# Reshaping an antibody against a ribonuclease P protein

A glutamate on a helix marks this site, offering its charged tip for hydrogen bonds and its carbon stem for packing. It belongs to the target, the protein component of ribonuclease P from Planctomycetota, and the binder is an antibody Fv. Every verdict on binding here comes from a prediction, and the structures too are computed rather than measured.

Target sequence: MKKNGHPKSARLCAGADFKAVLEHKLFARNGLMTLYAKPNADKKTRFGVSVSSKTASAVGRNRLKRLSREAFRLNRDAVRSNFDYLIIFSPLLSRSKSCDINKLSLKDVRGSFLELLERIYKRIEN

Starting antibody: VH: EVQLVESGGGLVQPGGSLRLSCAASGFDFNEGRIHWVRQAPGKGLEWVASIFAFPPSTSYADSVKGRFTISADTSKNTAYLQMNSLRAEDTAVYYCARGVFMVTKSKRLSLYIDYWGQGTLVTVSS VL: DIQMTQSPSSLSASVGDRVTITCRASQSIGRDLAWYQQKPGKAPKLLIYSASNLASGVPSRFSGSRSGTDFTLTISSLQPEDFATYYCQQTDYYTSTFGQGTKVEIK

Co-folded model of the target and the binder:
């Protein structure tokens, strides 16, 4: 099954893969999400998204995942190969006064993703 | 076409307060960082503050910490600088500026100011 | 805080001259440095990002380079429209600082 449409793109789908990325402990966080990264040996980029049921309804979770995958896809020129990436949305979003999760746009998610990606890469470079 | 229009400058007494606005058109604040940079008459540029608009993430120069607050309203595409406890040395032209992500061919990702507004003059004088 | 020490504070040069402006960071900043041009009464304009990358629409006579914590802006053949003050900026995520500026005057 060619889910998400790209032979060069790979989803980070297995729970063991999520656990490995989380345990590598290379991450950056803001009020919307945490972005994790882990080098991999495969020279392929993989991308996963996690949204807990505490964050949003099933429809809202699927929307956030779709927005995140689209933000990743549209910014491939900024994304380094040979890493696994994982976005985890903050569970506190469902209680946020400053964030209406149902009104999040692709621009919001993309901006947040690029901010966190820059911070991760600066940690590697420095 | 990108535009940044500052407003709210004027004459204020030491210890007073003033609120600057920066209205943007031609891009969304969600896609980068908004900066305030000031320039005293006949002097160089001094960075003051910056914000990612959503979710908010702020930074301040030491010279203004505790006195100035940067904020943004993404629904109005407008950033603000609330200036309290003003001093004579705060007299300057205040520029609003857009920071965008730029990527080199080696996939270095960082924010750079690529567009500046015209500035608004703040004069702090008894 | 990172200090950016820019030199010279001013210079005079003739049209056609090669002009060099330097900026030194007080600690390592990698390539996180930009150069700006500011003409009197105008807002600054980006020339160089990431130490050596030319911004869109900037003439090829401008170039930037890095050696350790030393950064250089070069104008290979000065033109009349290059009368301006030039600033370096370190662009660290948490804070940002500008150099003191270099005023370029044409003789």
């Amino acid at each position: 099954m060619k889910k998400n449409g790209h032979p060069k793109s790979a989803r980070l789908c297995a729970g063991a893969d999520f656990k490995a990325v989380l345990e590598h402990k290379l991450f950056a966080r803001n009020g919307l999400m945490t972005l994790y990264a882990k080098p991999n040996a495969d020279k392929k980029t993989r991308f996963g998204v996690s949204v807990s049921s505490k964050t949003a309804s099933a429809v809202g979770r699927n929307r956030l995942k779709r927005l995140s995958r689209e933000a990743f896809r549209l910014n491939r020129d900024a994304v380094r190969s040979n890493f696994d990436y994982l976005i985890i949305f903050s569970p506190l979003l469902s209680r946020s006064k400053s964030c209406d999760i149902n009104k999040l746009s692709l621009k919001d998610v993309r901006g947040s993703f690029l901010e966190l990606l820059e911070r991760i890469y600066k940690r590697i470079e420095n | 076409e990108v535009q940044l229009v500052e407003s709210g400058g004027g004459l204020v007494q030491p210890g007073g307060s003033l609120r600057l606005s920066c209205a943007a058109s031609g891009f969304d604040f969600n896609e980068g960082r908004i900066h305030w940079v000031r320039q005293a008459p006949g002097k160089g540029l001094e960075w003051v503050a910056s914000i990612f608009a959503f979710p908010p993430s702020t930074s301040y120069a030491d010279s203004v910490k505790g006195r100035f607050t940067i904020s943004a309203d993404t629904s109005k595409n407008t950033a603000y600088l609330q200036m309290n406890s003003l001093r004579a040395e705060d007299t300057a032209v205040y520029y609003c500026a857009r920071g965008v992500f730029m990527v080199t061919k080696s996939k270095r990702l960082s924010l750079y100011i690529d567009y500046w507004g015209q500035g608004t003059l703040v004069t702090v004088s008894s | 805080d990172i200090q950016m020490t820019q030199s010279p504070s001013s210079l005079s040069a003739s049209v056609g001259d090669r002009v060099t402006i330097t900026c030194r960071a007080s600690q390592s900043i990698g390539r996180d440095l930009a150069w700006y041009q500011q003409k009197p009464g105008k807002a600054p304009k980006l020339l160089i990002y990431s130490a050596s990358n030319l911004a869109s629409g900037v003439p090829s006579r401008f170039s930037g380079s890095r050696s350790g914590t030393d950064f250089t802006l070069t104008i290979s053949s000065l033109q009349p429209e290059d009368f301006a003050t030039y600033y370096c900026q370190q662009t660290d995520y948490y804070t940002s600082t500008f150099g003191q500026g270099t005023k370029v005057e044409i003789k």

Residues are numbered sequentially along each chain, not by an antibody scheme. The glutamate is target Glu118, and at the start heavy CDR-H3 gathers around it. CDR-H1 meets target Lys107 and Asp108, CDR-H2 reaches the helix and neighbouring loops, and the light chain touches target Glu115, Arg119 and Lys122.

1. With light Asp92→Phe, predicted binding is stronger than in the starting design. The CDR-L3 aspartate has no lasting contact with the target, whereas phenylalanine rests against target Lys122 and Asn126 and hydrogen-bonds to that lysine through its backbone. These gains apparently outweigh the loss of packing between light Tyr93 and target Arg119. The swap is carried forward.

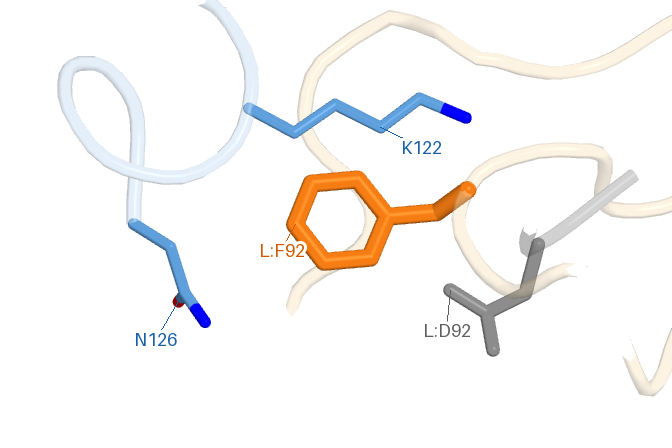
Light Asp92→Phe, with the old side chain in gray, the new one in orange, and target Lys122 and Asn126 in blue. Here and below, any dashes link polar atoms that lie close in one sampled model; some don't hold up in repeat predictions, and the text doesn't count them.

2. Heavy Phe52→His + heavy Leu111→Phe comes out far behind the best design so far in the prediction. Before the swaps, Phe52 in CDR-H2 lies against target Glu115, and the backbone of Leu111 in CDR-H3 hydrogen-bonds to target Glu118. The candidate cannot be placed reliably on the target, so its contacts are unknown, and neither swap can be singled out.

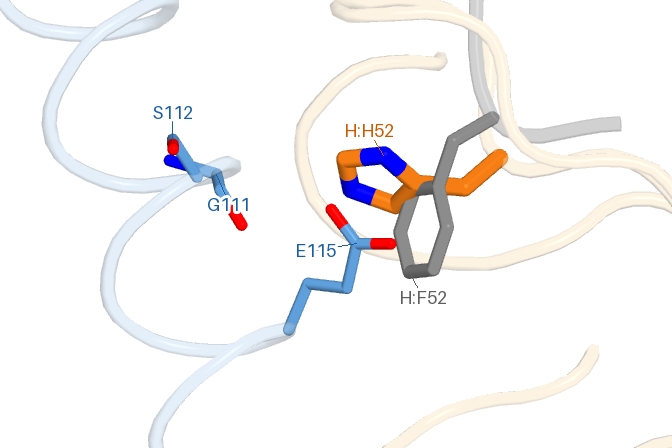
Heavy Phe52→His beside target Gly111, Ser112 and Glu115.

3. Heavy Leu111→Asn is strongly disfavored by the calculation. Again no trustworthy arrangement of the complex emerges. Asparagine could in principle make the same backbone bond to target Glu118, so that contact does not explain the result. The leucine's particular nonpolar shape may help hold CDR-H3 in position.

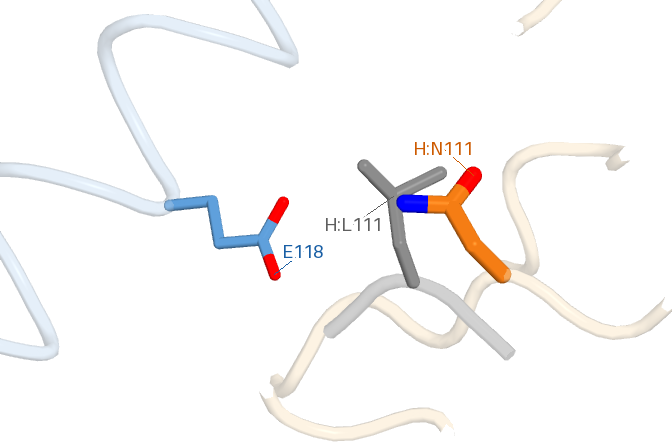
Heavy Leu111→Asn with target Glu118.

4. After heavy Pro55→Leu + heavy Ser57→Gly, the modelled interaction gets much weaker. The CDR-H2 proline fits against target Asn30, Gly31 and Leu32, which leucine only grazes, and glycine loses the serine's faint contact with target Glu115. A new salt bridge from heavy Glu31 to target Lys107 does not compensate. Both swaps give the backbone more freedom, which may loosen the loop.

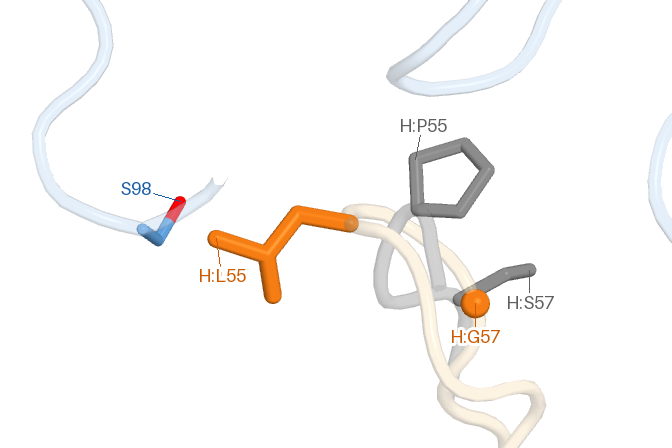
Heavy Pro55→Leu + heavy Ser57→Gly near target Ser98, with the old binder laid onto the new pose.

5. Heavy Asn30→Pro + heavy Ser110→Tyr is predicted to destabilize the complex greatly. The CDR-H1 asparagine leans on target Lys107 and hydrogen-bonds to target Asp108, while the CDR-H3 serine hydrogen-bonds to target Glu118. Neither replacement keeps a steady hold on the target. Small hydrogen-bond donors seem to suit these acidic partners, though the cost of each swap cannot be separated.

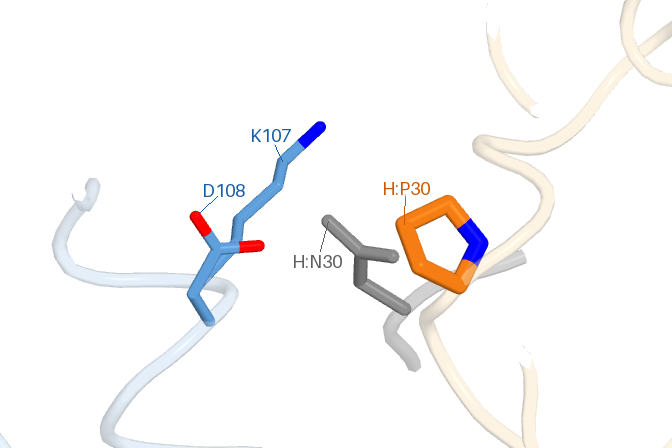
Heavy Asn30→Pro next to target Lys107 and Asp108.

6. Light Arg31→Tyr + light Thr91→Asn comes out ahead in the prediction. Local contacts do not say why: light position 31 in CDR-L1 has no steady target partner either way, and position 91 in CDR-L3 keeps its backbone bond to target Lys122. Elsewhere, heavy Glu31, Phe52 and Ser110 gain contacts with target Lys107, Gly111 and Lys122, respectively. Heavy Arg108 loses its salt bridge to target Glu125, and light Phe92 largely lets go of target Lys122. The benefit may be indirect, and both swaps are kept.

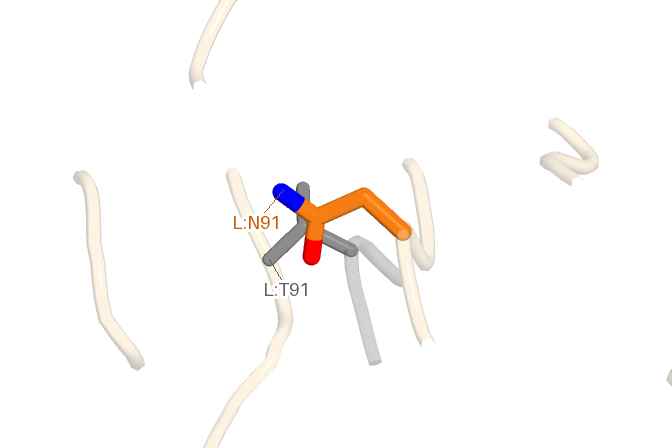
Light Thr91→Asn, with no target residue close enough to be drawn.

7. For heavy Leu109→Ser + heavy Leu111→Arg, predicted binding is far weaker. Leu109 in CDR-H3 nestles among target Ala78, Leu117 and Glu118, and serine trades that packing for hydrogen bonds to target Glu125. Arginine forms salt bridges with target Glu118 and Glu125 but brings its positive charge close to target Lys122. The new polar contacts probably cannot repay the lost nonpolar packing and the likely repulsion.

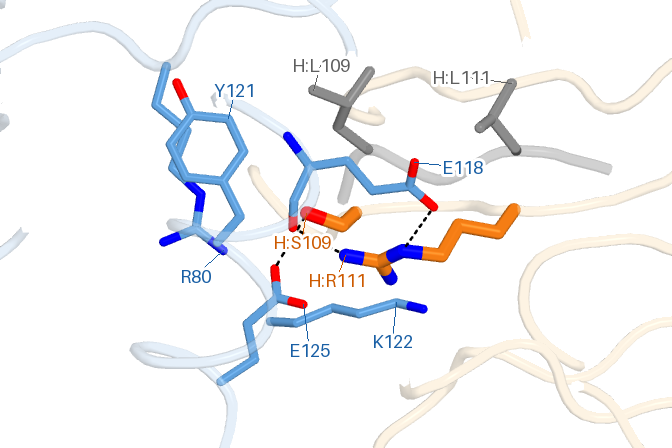
Heavy Leu109→Ser + heavy Leu111→Arg among target Arg80, Glu118, Tyr121, Lys122 and Glu125, with the old binder laid onto the new pose.

8. Heavy Phe54→Leu + light Asn91→Met is disfavored by the calculation. The CDR-H2 ring spans target Cys99, Leu104 and Asp108, but the smaller leucine misses Leu104. Methionine preserves the backbone bond to target Lys122, and light Phe92 regains its own. Reduced coverage of the nonpolar patch is a plausible cause, although this candidate does not isolate it.

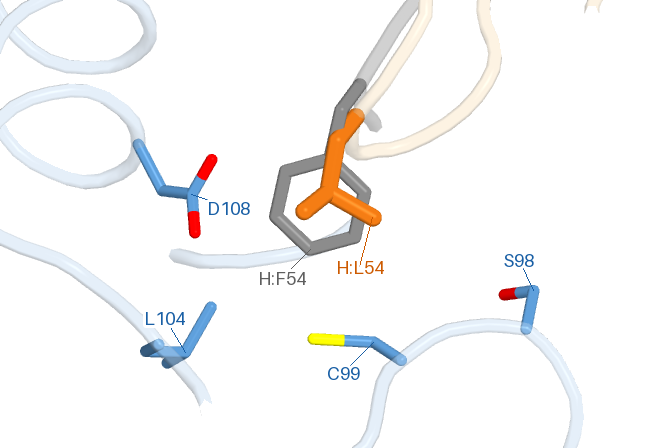
Heavy Phe54→Leu with target Ser98, Cys99, Leu104 and Asp108.

9. With heavy Lys107→Tyr, the modelled interaction gets much weaker. This CDR-H3 lysine hydrogen-bonds to the backbone of target Arg76 and Val79, lies along target Asp77, Val79 and Arg80, and bonds to Arg80 through its own backbone. Tyrosine retains only the packing against Asp77. A flexible chain tipped with an amine can presumably reach backbone carbonyls that a rigid ring cannot.

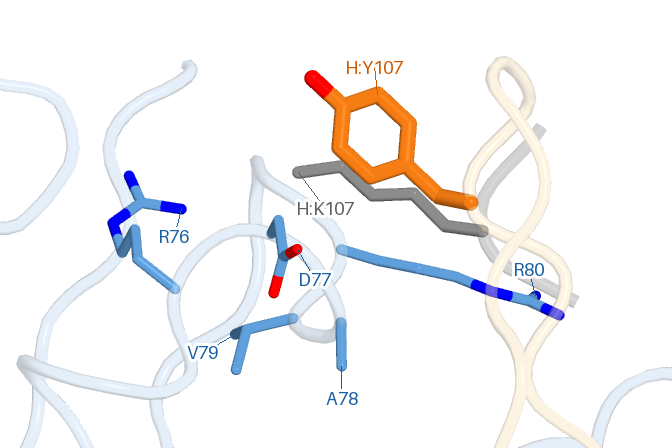
Heavy Lys107→Tyr beside the target stretch from Arg76 to Arg80.

10. Heavy Phe101→Leu falls far behind in the prediction. The CDR-H3 phenylalanine covers target Leu114, Glu115 and Glu118, while leucine no longer reaches Glu115. Heavy Glu31 also slips off target Lys107, and new packing by heavy Arg108 and Leu109 does not make up the difference. This face of the helix appears to need the breadth of a ring as well as nonpolar character.

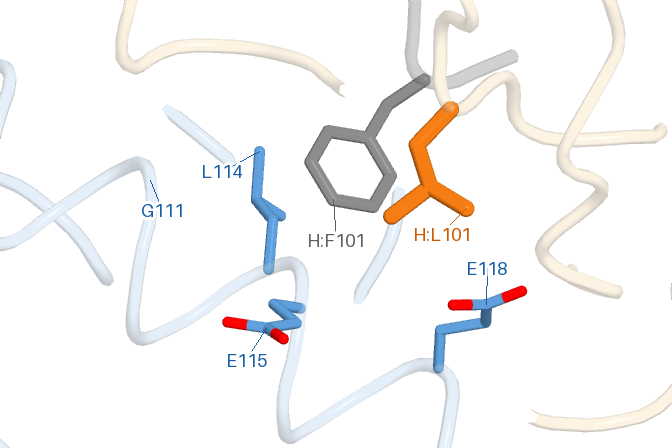
Heavy Phe101→Leu with target Gly111, Leu114, Glu115 and Glu118.

11. Heavy Glu31→Ile is predicted to stabilize the complex. In the best design so far, this CDR-H1 glutamate rests against target Lys107 without a salt bridge. Isoleucine keeps that contact and extends it to target Arg110 and Gly111. Although the neighbourhood is positively charged, a branched hydrocarbon probably suits the long stems of the basic residues and the open surface at the glycine. The swap is carried forward.

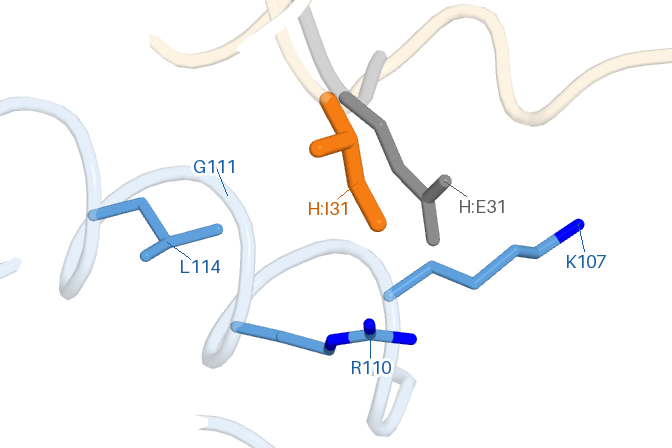
Heavy Glu31→Ile among target Lys107, Arg110, Gly111 and Leu114.

12. Heavy Asp28→Tyr makes predicted binding weaker. Both CDR-H1 residues touch target Lys107, but only aspartate offers an opposite charge, and it forms a salt bridge there in the starting design. Losing that attraction may matter. Farther away, heavy Arg33 loses its salt bridge with target Glu115, and light Tyr94 comes off target Arg119.

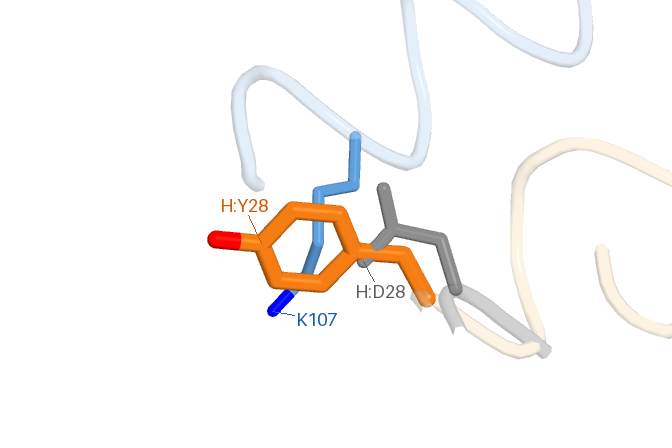
Heavy Asp28→Tyr next to target Lys107.

13. Heavy Phe101→Thr + light Phe92→Met is heavily disfavored by the calculation. Threonine adds a hydrogen bond to target Glu118 but, like leucine before it, gives up target Glu115. Methionine only brushes target Lys122, Glu125 and Asn126, replacing a ring that by now scarcely meets Lys122. The antibody shifts, and CDR-H2 loses contact with target Cys99 and Leu32. The result fits a need for the ring at heavy position 101, though either swap could contribute.

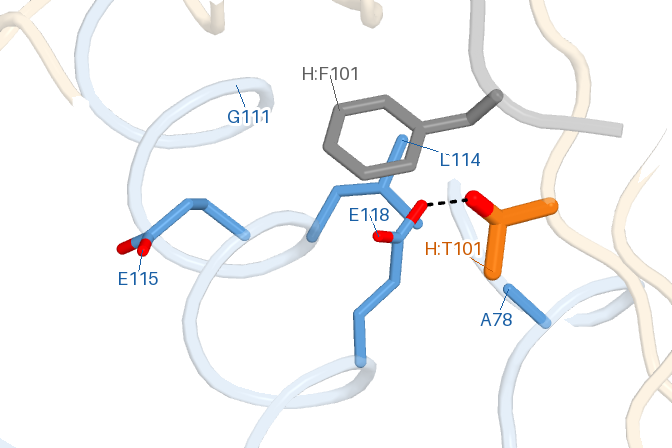
Heavy Phe101→Thr with target Ala78, Gly111, Leu114, Glu115 and Glu118.

14. After heavy Pro55→Gly, the modelled interaction gets weaker. Proline's fit against target Asn30, Gly31 and Leu32 dwindles to a faint touch on Gly31, and neighbouring heavy Phe54 loses target Cys99. Since neither leucine nor glycine reproduces the fit, proline likely supplies both a compact surface and a useful bend in CDR-H2.

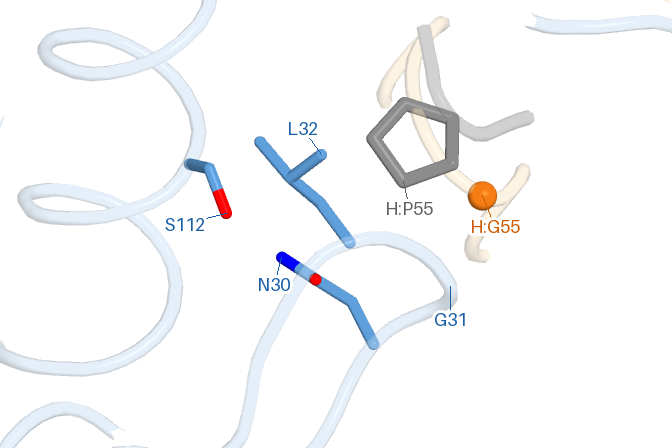
Heavy Pro55→Gly beside target Asn30, Gly31, Leu32 and Ser112.

15. Heavy Val103→Pro + heavy Lys107→Trp is predicted to destabilize the complex severely. In CDR-H3, valine's packing against target Ala78 gives way to a marginal contact between proline and target Asp77. Tryptophan lies against target Arg80 but makes none of the lysine's hydrogen bonds. This echoes the tyrosine swap, although proline may also distort the loop.

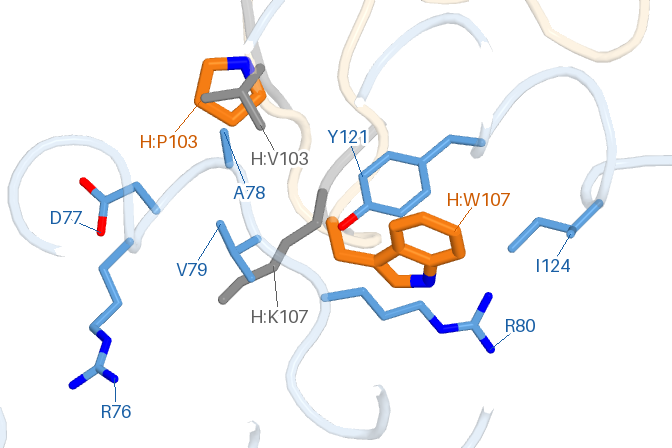
Heavy Val103→Pro + heavy Lys107→Trp with target Arg76 through Arg80, Tyr121 and Ile124.

16. Light Tyr94→Phe leaves predicted binding about the same. Either CDR-L3 ring sits against target Arg119, suggesting that the hydroxyl adds little. The salt bridge from heavy Arg33 to target Glu115 disappears without evident cost, so its loss alone is unlikely to explain candidate 12. The swap is not kept.

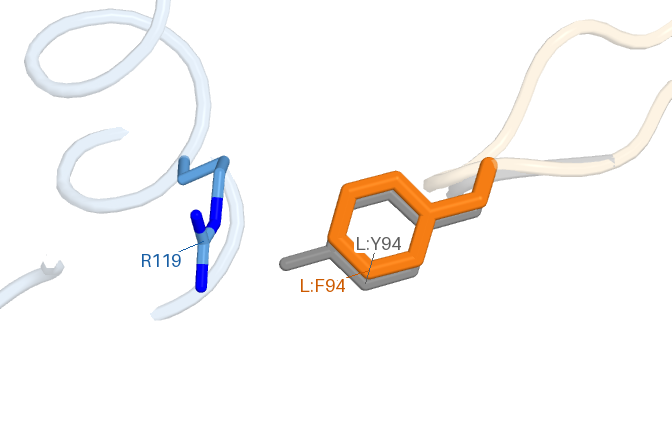
Light Tyr94→Phe next to target Arg119.

The best design overall is candidate 11, which carries heavy Glu31→Ile + light Arg31→Tyr + light Thr91→Asn + light Asp92→Phe. Its predicted binding is far stronger than that of the starting design, and its interface is modelled with confidence.

Final antibody: VH: EVQLVESGGGLVQPGGSLRLSCAASGFDFNIGRIHWVRQAPGKGLEWVASIFAFPPSTSYADSVKGRFTISADTSKNTAYLQMNSLRAEDTAVYYCARGVFMVTKSKRLSLYIDYWGQGTLVTVSS VL: DIQMTQSPSSLSASVGDRVTITCRASQSIGYDLAWYQQKPGKAPKLLIYSASNLASGVPSRFSGSRSGTDFTLTISSLQPEDFATYYCQQNFYYTSTFGQGTKVEIK

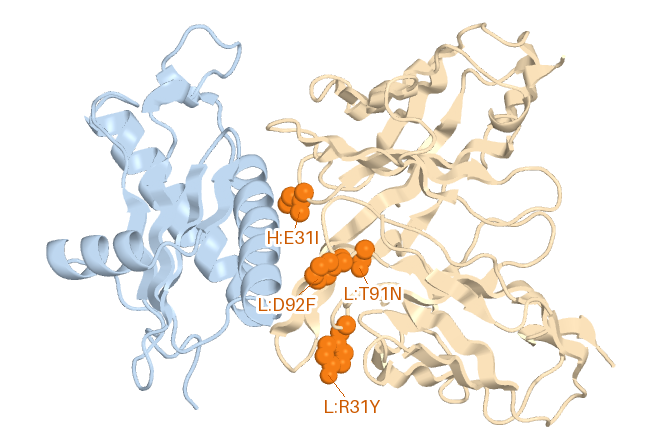
The whole final complex, with the target in pale blue, the binder in pale orange and the side chains that differ from the start as orange spheres.

Against this target, the predictions favor close nonpolar packing along the helix, edged by well-placed hydrogen bonds. On the heavy chain, single swaps support a broad aromatic ring at 101, a branched nonpolar residue at 31, proline at 55 and leucine at 111. They also support lysine at heavy 107, reaching the target's backbone, and aspartate at heavy 28, beside target Lys107. Paired swaps suggest, less firmly, keeping heavy Phe52, Phe54, Val103 and Leu109 for packing, and heavy Asn30 and Ser110 as small donors to target Asp108 and Glu118.

On the light chain, the predictions prefer phenylalanine to aspartate at 92, favor Tyr31 and Asn91 as a pair, and accept either tyrosine or phenylalanine at 94. They disfavor shrinking the heavy chain's interface rings, loosening CDR-H2, putting a bulky aromatic in place of heavy Lys107, and trading the CDR-H3 leucines for polar residues, even when new salt bridges appear.